Engineer: How does a binder cover a helical surface where greasy side chains sit beside polar groups and charges? That is the problem posed by the phage gp6-like head-tail connector protein from Hahella.

The target sequence: MAPITLEEAKQHLRVEHDEEDAYIETLIAVARNLAQEYSGLSLAEGESIPELAKHAIKMIIATLYEQREDQTAATVSQVPLCSKALLDLLRIRRL

The starting minibinder: SNNRKLSKEEIRLVFLALLAPFNMILMRKVRRLMKKAKSEKEKEKIMEKAEEELEENKERAREEVEEILASGGTEKAALKALEKAEEEAAQ

Analyst: Covering nonpolar surface is generally favorable, provided the shapes fit and any buried polar groups find partners. All structures and binding outcomes here are computed predictions, not measurements.

Engineer: Would the binder edits L16F and R28D strengthen its grip?

Analyst: No, the predicted grip weakens. In the binder's first helix, Leu16 rests against target Tyr38, Ile60 and Leu89; Phe16 trades Leu89 for Leu34 and Ala35. Binder Arg28 forms a salt bridge with target Glu66, whereas Asp28 only grazes target Gln67, and the pose shifts. Replacing a positive partner with an acid is a plausible cost, though the edits aren't separated.

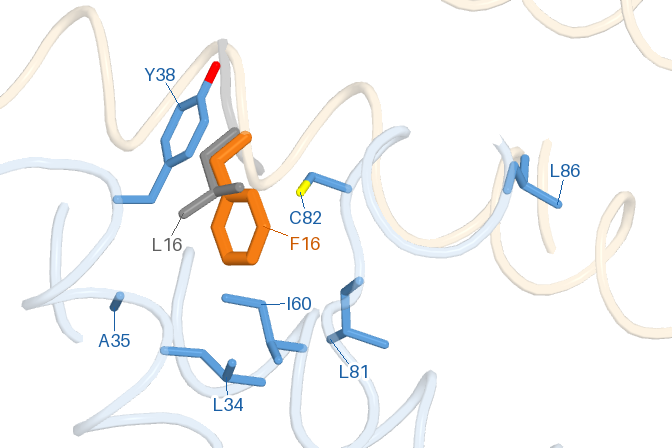
L16F, with the old side chain gray, the new one orange, and target residues including Leu34, Tyr38 and Ile60 blue. Each close-up shows one of several predicted models, with close polar atoms joined by dashes; the discussion ignores those that don't recur across predictions.

Engineer: Can I order E9K with L82M without worrying about losing binding?

Analyst: Yes, binding is predicted to improve. Binder Lys9 keeps the glutamate's contacts with target Ser39, Gly40 and Leu41 and adds a hydrogen bond to the Gly40 backbone. In the binder's third helix, Leu82 touches target His55 and Met59, while the longer, flexible Met82 also reaches Leu52 and Ala56. Either edit could be responsible, and both enter the parent sequence.

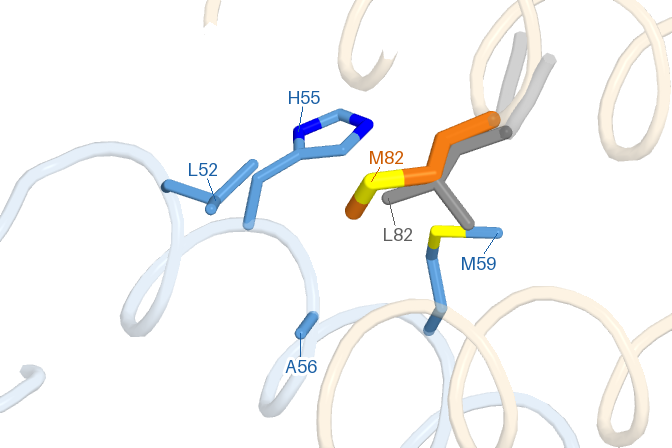
L82M beside target Leu52, His55, Ala56 and Met59.

Engineer: Briefly: R12N plus L16T, and binding?

Analyst: Predicted binding is severely impaired. Binder Asn12 still touches target Ser39, but loses arginine's hydrogen bond to that backbone and its contact with Tyr38. Binder Thr16 keeps target Tyr38 but no longer reaches Ile60. Both side chains are shorter, so they probably leave this patch poorly covered.

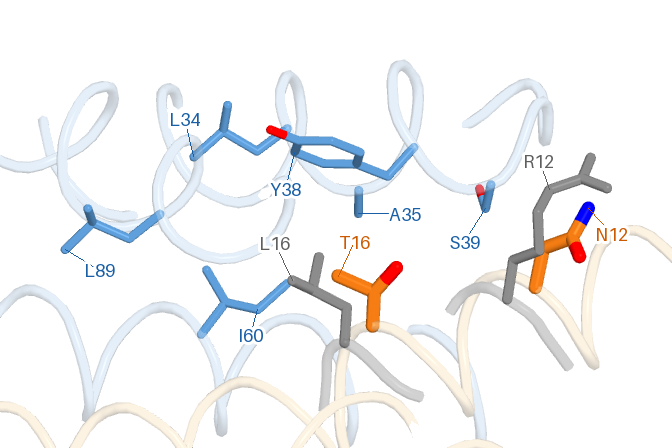
L16T and R12N near target Tyr38, Ser39 and Ile60.

Engineer: Does K9R with E75Q improve binding to the target?

Analyst: No, it's roughly neutral in the prediction, so the parent sequence stays. Binder Arg9 makes the same hydrogen bond to target Gly40 as lysine, which suits another long, positive donor. On the binder's third helix, Gln75 lies against target Leu52 just as glutamate does.

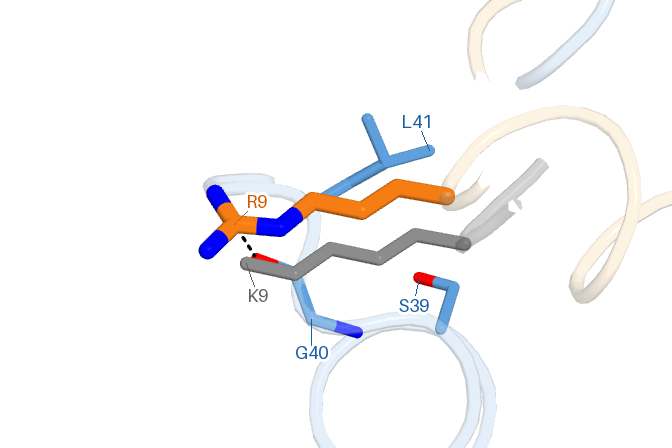
K9R beside target Ser39, Gly40 and Leu41.

Engineer: Would R28D with M82I tighten the binder's hold?

Analyst: No, the predicted hold is far weaker. This mutant has no reliable placement on the target, so its new contacts can't be read. The edits remove binder Arg28, which pairs with target Glu66, and put a shorter, branched side chain where binder Met82 spans target Leu52, His55, Ala56 and Met59. Either could hurt.

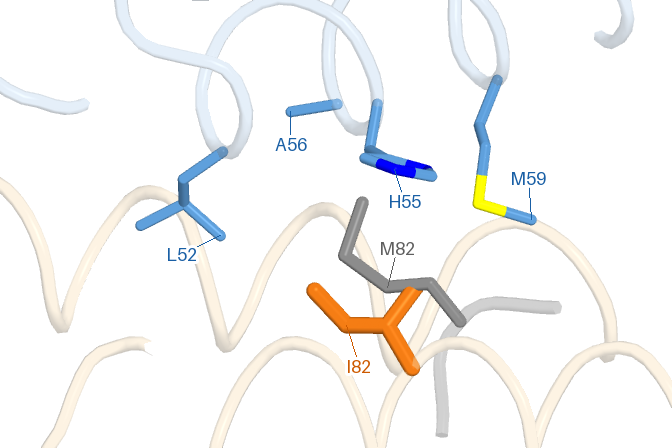
M82I with target Leu52, His55, Ala56 and Met59.

Engineer: Can I order R12Q with K84R and expect to keep binding?

Analyst: No, predicted binding drops. Binder Gln12 stays against target Tyr38 and Ser39 but lacks arginine's hydrogen bond to the Ser39 backbone. Binder position 84 has no stable contact with either side chain. The pose also moves, and binder Ala20 loses a backbone hydrogen bond to target Thr63, so the cost may be spread along the helix.

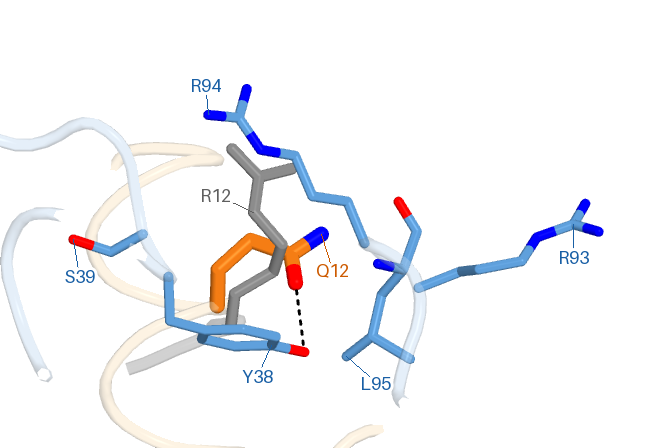
R12Q near target Tyr38, Ser39 and Arg94.

Engineer: In brief, what do L16W and E86Y do to binding?

Analyst: They impair it greatly, by prediction. Binder Trp16 keeps target Tyr38 but leaves Ile60 for Leu89 and Arg91, suggesting that the big ring can't settle where leucine does. On the binder's third helix, Glu86 hydrogen-bonds to target His12 and His55; Tyr86 touches target His12 and Ala62 without those bonds. Both packing and polar pairing may suffer.

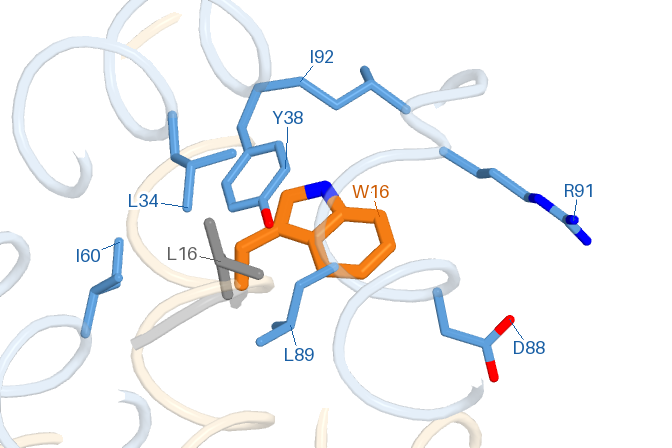
L16W among target Tyr38, Ile60, Leu89 and Arg91.

Engineer: Does K9P with L79F improve binding?

Analyst: No, computed binding is about level. Binder Pro9 retains only target Leu41 and loses the hydrogen bond to Gly40. In the third helix, binder Phe79 adds target Glu51 to leucine's contacts with Leu52 and His55. A gain may offset a loss, or that hydrogen bond may matter little. Neither edit is kept.

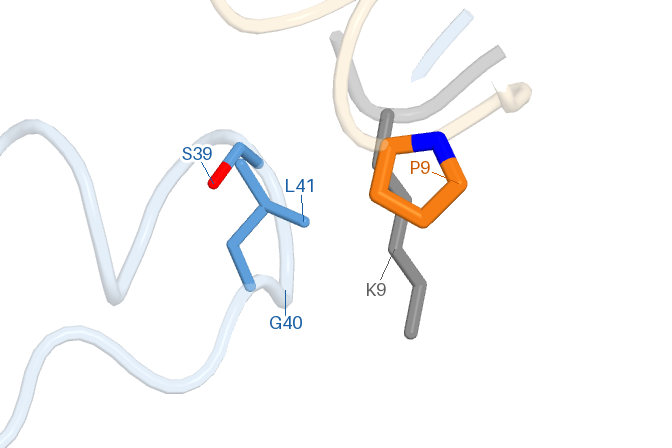
K9P beside target Ser39, Gly40 and Leu41.

Engineer: Would P21V with L54K strengthen the grip?

Analyst: Yes, it strengthens predicted binding, and both edits join the parent sequence. Binder Val21 touches target Met59 as proline does, and its neighbor Ala20 gains contact with target Thr63. In the second helix, binder Lys54 gives up leucine's contact with target Ala85. The contacts don't clearly explain the gain. Valine restores a backbone hydrogen bond donor within a helix, and lysine suits solvent exposure, so either might help.

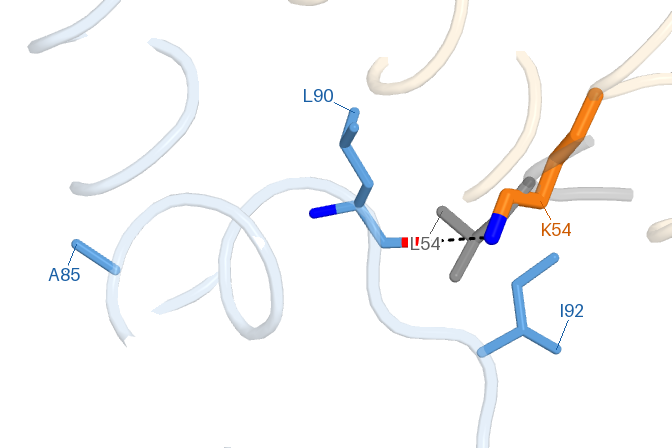
L54K with target Ala85, Leu90 and Ile92.

Engineer: Can I order L13F with V14Y without risking binding?

Analyst: No, binding is expected to drop sharply, and no dependable bound arrangement emerges. In the parent sequence, Leu13 nestles among target Ala35, Leu41, Ala53 and Ala56, while binder Val14 meets target Leu52. Adjacent aromatic rings may simply be too bulky for such a close fit.

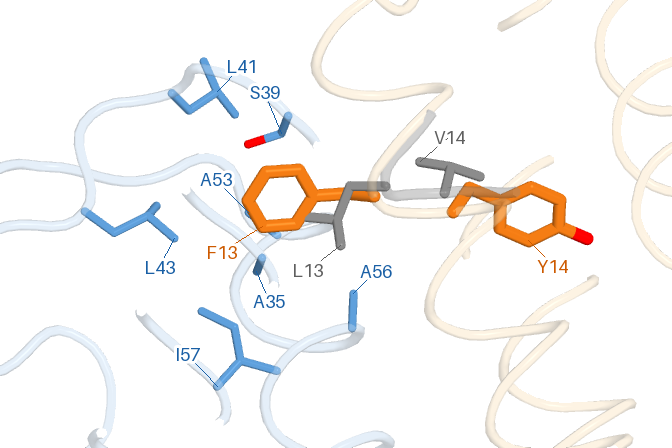
L13F and V14Y with target Ala35, Leu41, Ala53 and Ala56.

Engineer: Briefly: A20S plus R28K, and binding?

Analyst: No appreciable predicted effect, so neither is retained. Binder Ser20 keeps alanine's contact with target Thr63, hydrogen-bonds to it through the backbone, and also reaches Ile60. Binder Lys28 still touches target Glu66 but lacks arginine's salt bridge. That bridge therefore looks dispensable here, with the positive charge preserved.

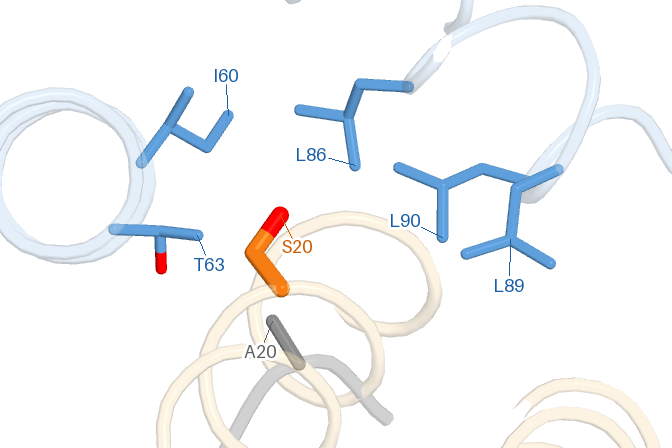
A20S near target Ile60 and Thr63.

Engineer: Does F15Y with M82F improve binding to the target?

Analyst: No, it's modelled as roughly neutral, and the parent sequence stands. Binder Tyr15 keeps phenylalanine's contact with target Tyr38 and adds Leu95. Binder Phe82 covers the same target residues as methionine, so there appears to be room for a ring. Elsewhere, binder Arg31 loses its salt bridge to target Glu66, perhaps offsetting the added contact.

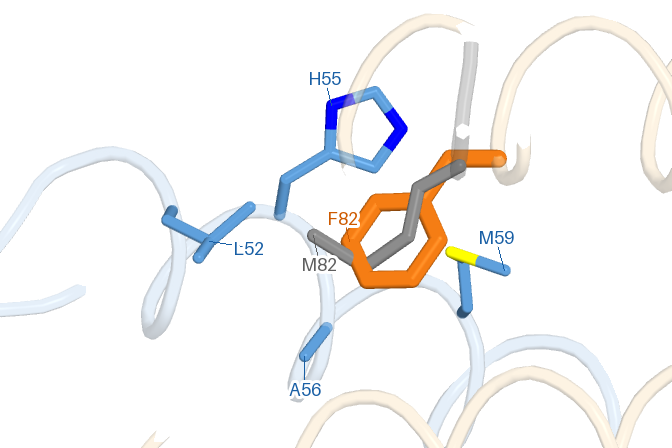
M82F beside target Leu52, His55, Ala56 and Met59.

Engineer: Would R12Y with L13F give a firmer grip?

Analyst: No, the computed grip is much weaker. Binder Tyr12 keeps target Tyr38 but loses Ser39. Binder Phe13 retains target Ala35 and Ala56 while exchanging Leu41 and Ala53 for Ser39 and Ile60. Nearby, binder Lys9, Phe15 and Leu16 lose contacts too. Crowding by Phe13 would fit both mutants that carry it, although it never appears alone.

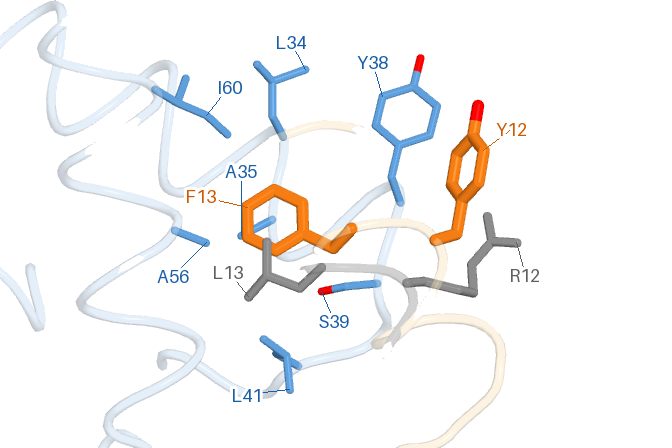
L13F and R12Y among target Ala35, Tyr38, Ser39, Ala56 and Ile60.

Engineer: Can I order R12Q with M47E without worrying about binding?

Analyst: Yes, predicted binding holds steady, though the parent sequence isn't replaced. Binder Gln12 keeps target Tyr38 and Ser39, adds Arg94 and Leu95, and hydrogen-bonds to the Leu95 backbone. Position 47, in the binder's second helix, has no lasting contact before or after. Binder Arg12 has no hydrogen bond to lose in this parent sequence, which may help explain why glutamine is tolerated here.

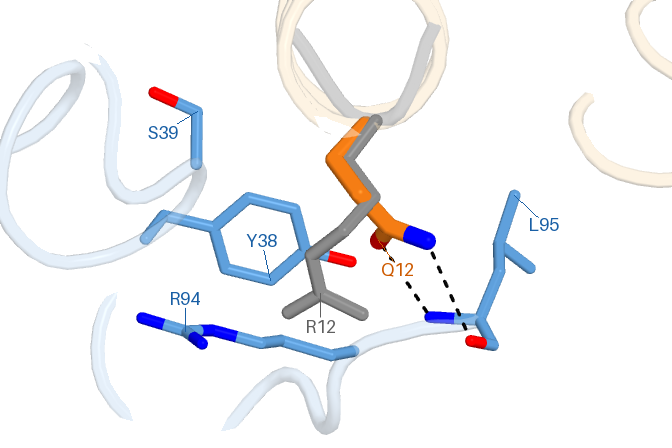
R12Q with target Tyr38, Ser39, Arg94 and Leu95.

Engineer: In short, how do L6I and E10D affect binding?

Analyst: No real effect is predicted, and neither carries forward. In a binder loop, Leu6 lies against target Leu52, which Ile6 only brushes. Binder Asp10 touches target Leu52, where the longer glutamate meets Leu41. This end of the interface seems to absorb conservative edits.

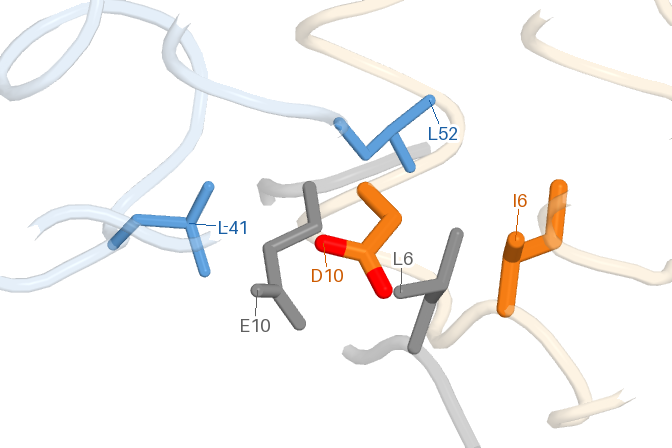
E10D and L6I near target Leu41 and Leu52.

Engineer: Does E51D with E75V improve binding?

Analyst: No, the prediction is about even, leaving the parent sequence unchanged. Binder position 51, in the second helix, makes no consistent target contact with either acid. Binder Val75 stays against target Leu52 but can't make the backbone hydrogen bond that glutamate does, suggesting that this bond contributes little.

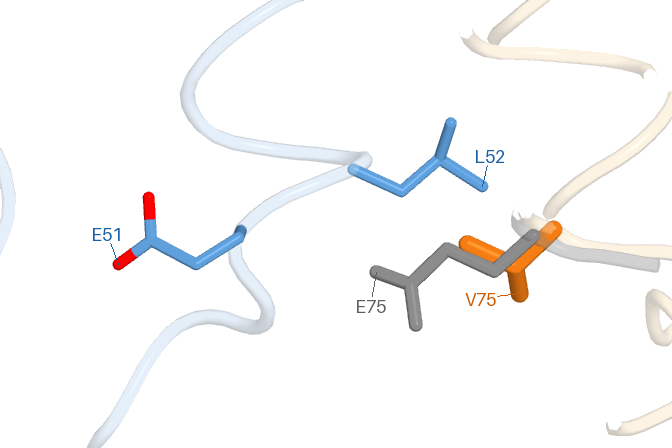
E75V beside target Glu51 and Leu52.

Engineer: Would L16F with E86D strengthen how the binder grips the target?

Analyst: No, predicted binding stays roughly where it is, and neither edit is adopted. Binder Phe16 keeps target Tyr38 and Ile60 and adds Ile92. Binder Asp86 preserves the hydrogen bond to target His55 but no longer reaches Met59. Tolerance of Phe16 here points toward R28D as the trouble in their shared mutant, though the parent sequences differ.

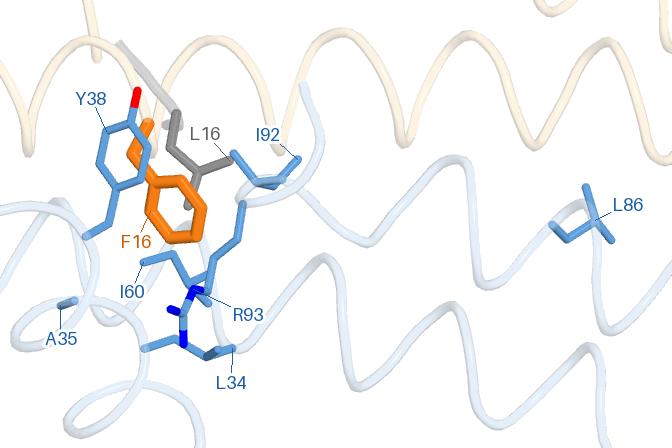
L16F among target Tyr38, Ile60 and Ile92.

Engineer: Which design comes out best overall?

Analyst: The one carrying E9K, P21V, L54K and L82M. Its predicted binding is far better than the starting design's, and its interface is modelled with confidence.

Its sequence: SNNRKLSKKEIRLVFLALLAVFNMILMRKVRRLMKKAKSEKEKEKIMEKAEEEKEENKERAREEVEEILASGGTEKAALKAMEKAEEEAAQ

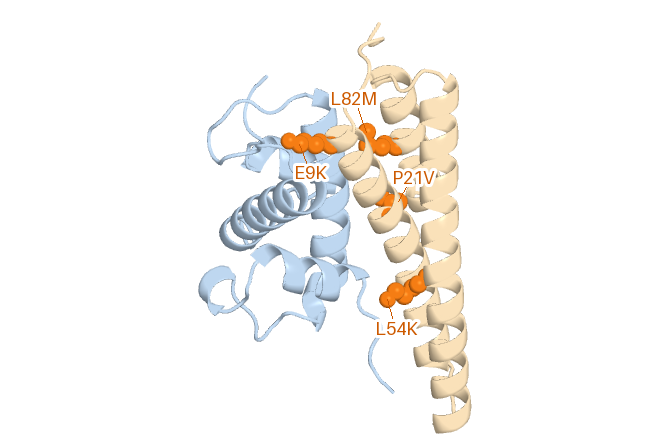
The whole final complex, with the target pale blue, the binder pale orange, and side chains that differ from the start as orange spheres.

Engineer: So what does this target want from a binder?

Analyst: The predictions favor a closely fitted nonpolar face built from the binder's first and third helices. Binder Leu13 fits among target Ala35, Leu41, Ala53 and Ala56, and position 16 takes leucine or phenylalanine to span target Tyr38 and Ile60. Small side chains at binder positions 17, 20 and 21 follow target Ala56, Met59 and Thr63. Methionine or phenylalanine at binder position 82 covers the target helix from Leu52 to Met59.

Around that face, they favor positive side chains at binder positions 28 and 31 opposite target Glu66, an acid at binder position 86 for target His55, and a long polar side chain, most dependably arginine, at binder position 12. Binder positions 6, 9, 10 and 75 look more forgiving.

Because the edits come in pairs, blame for any one is an inference. Still, the predictions argue against giving the binder aromatic bulk at 13 and 14, threonine or tryptophan at 16, asparagine or tyrosine at 12, isoleucine at 82, tyrosine at 86, or an aspartate at 28 facing target Glu66.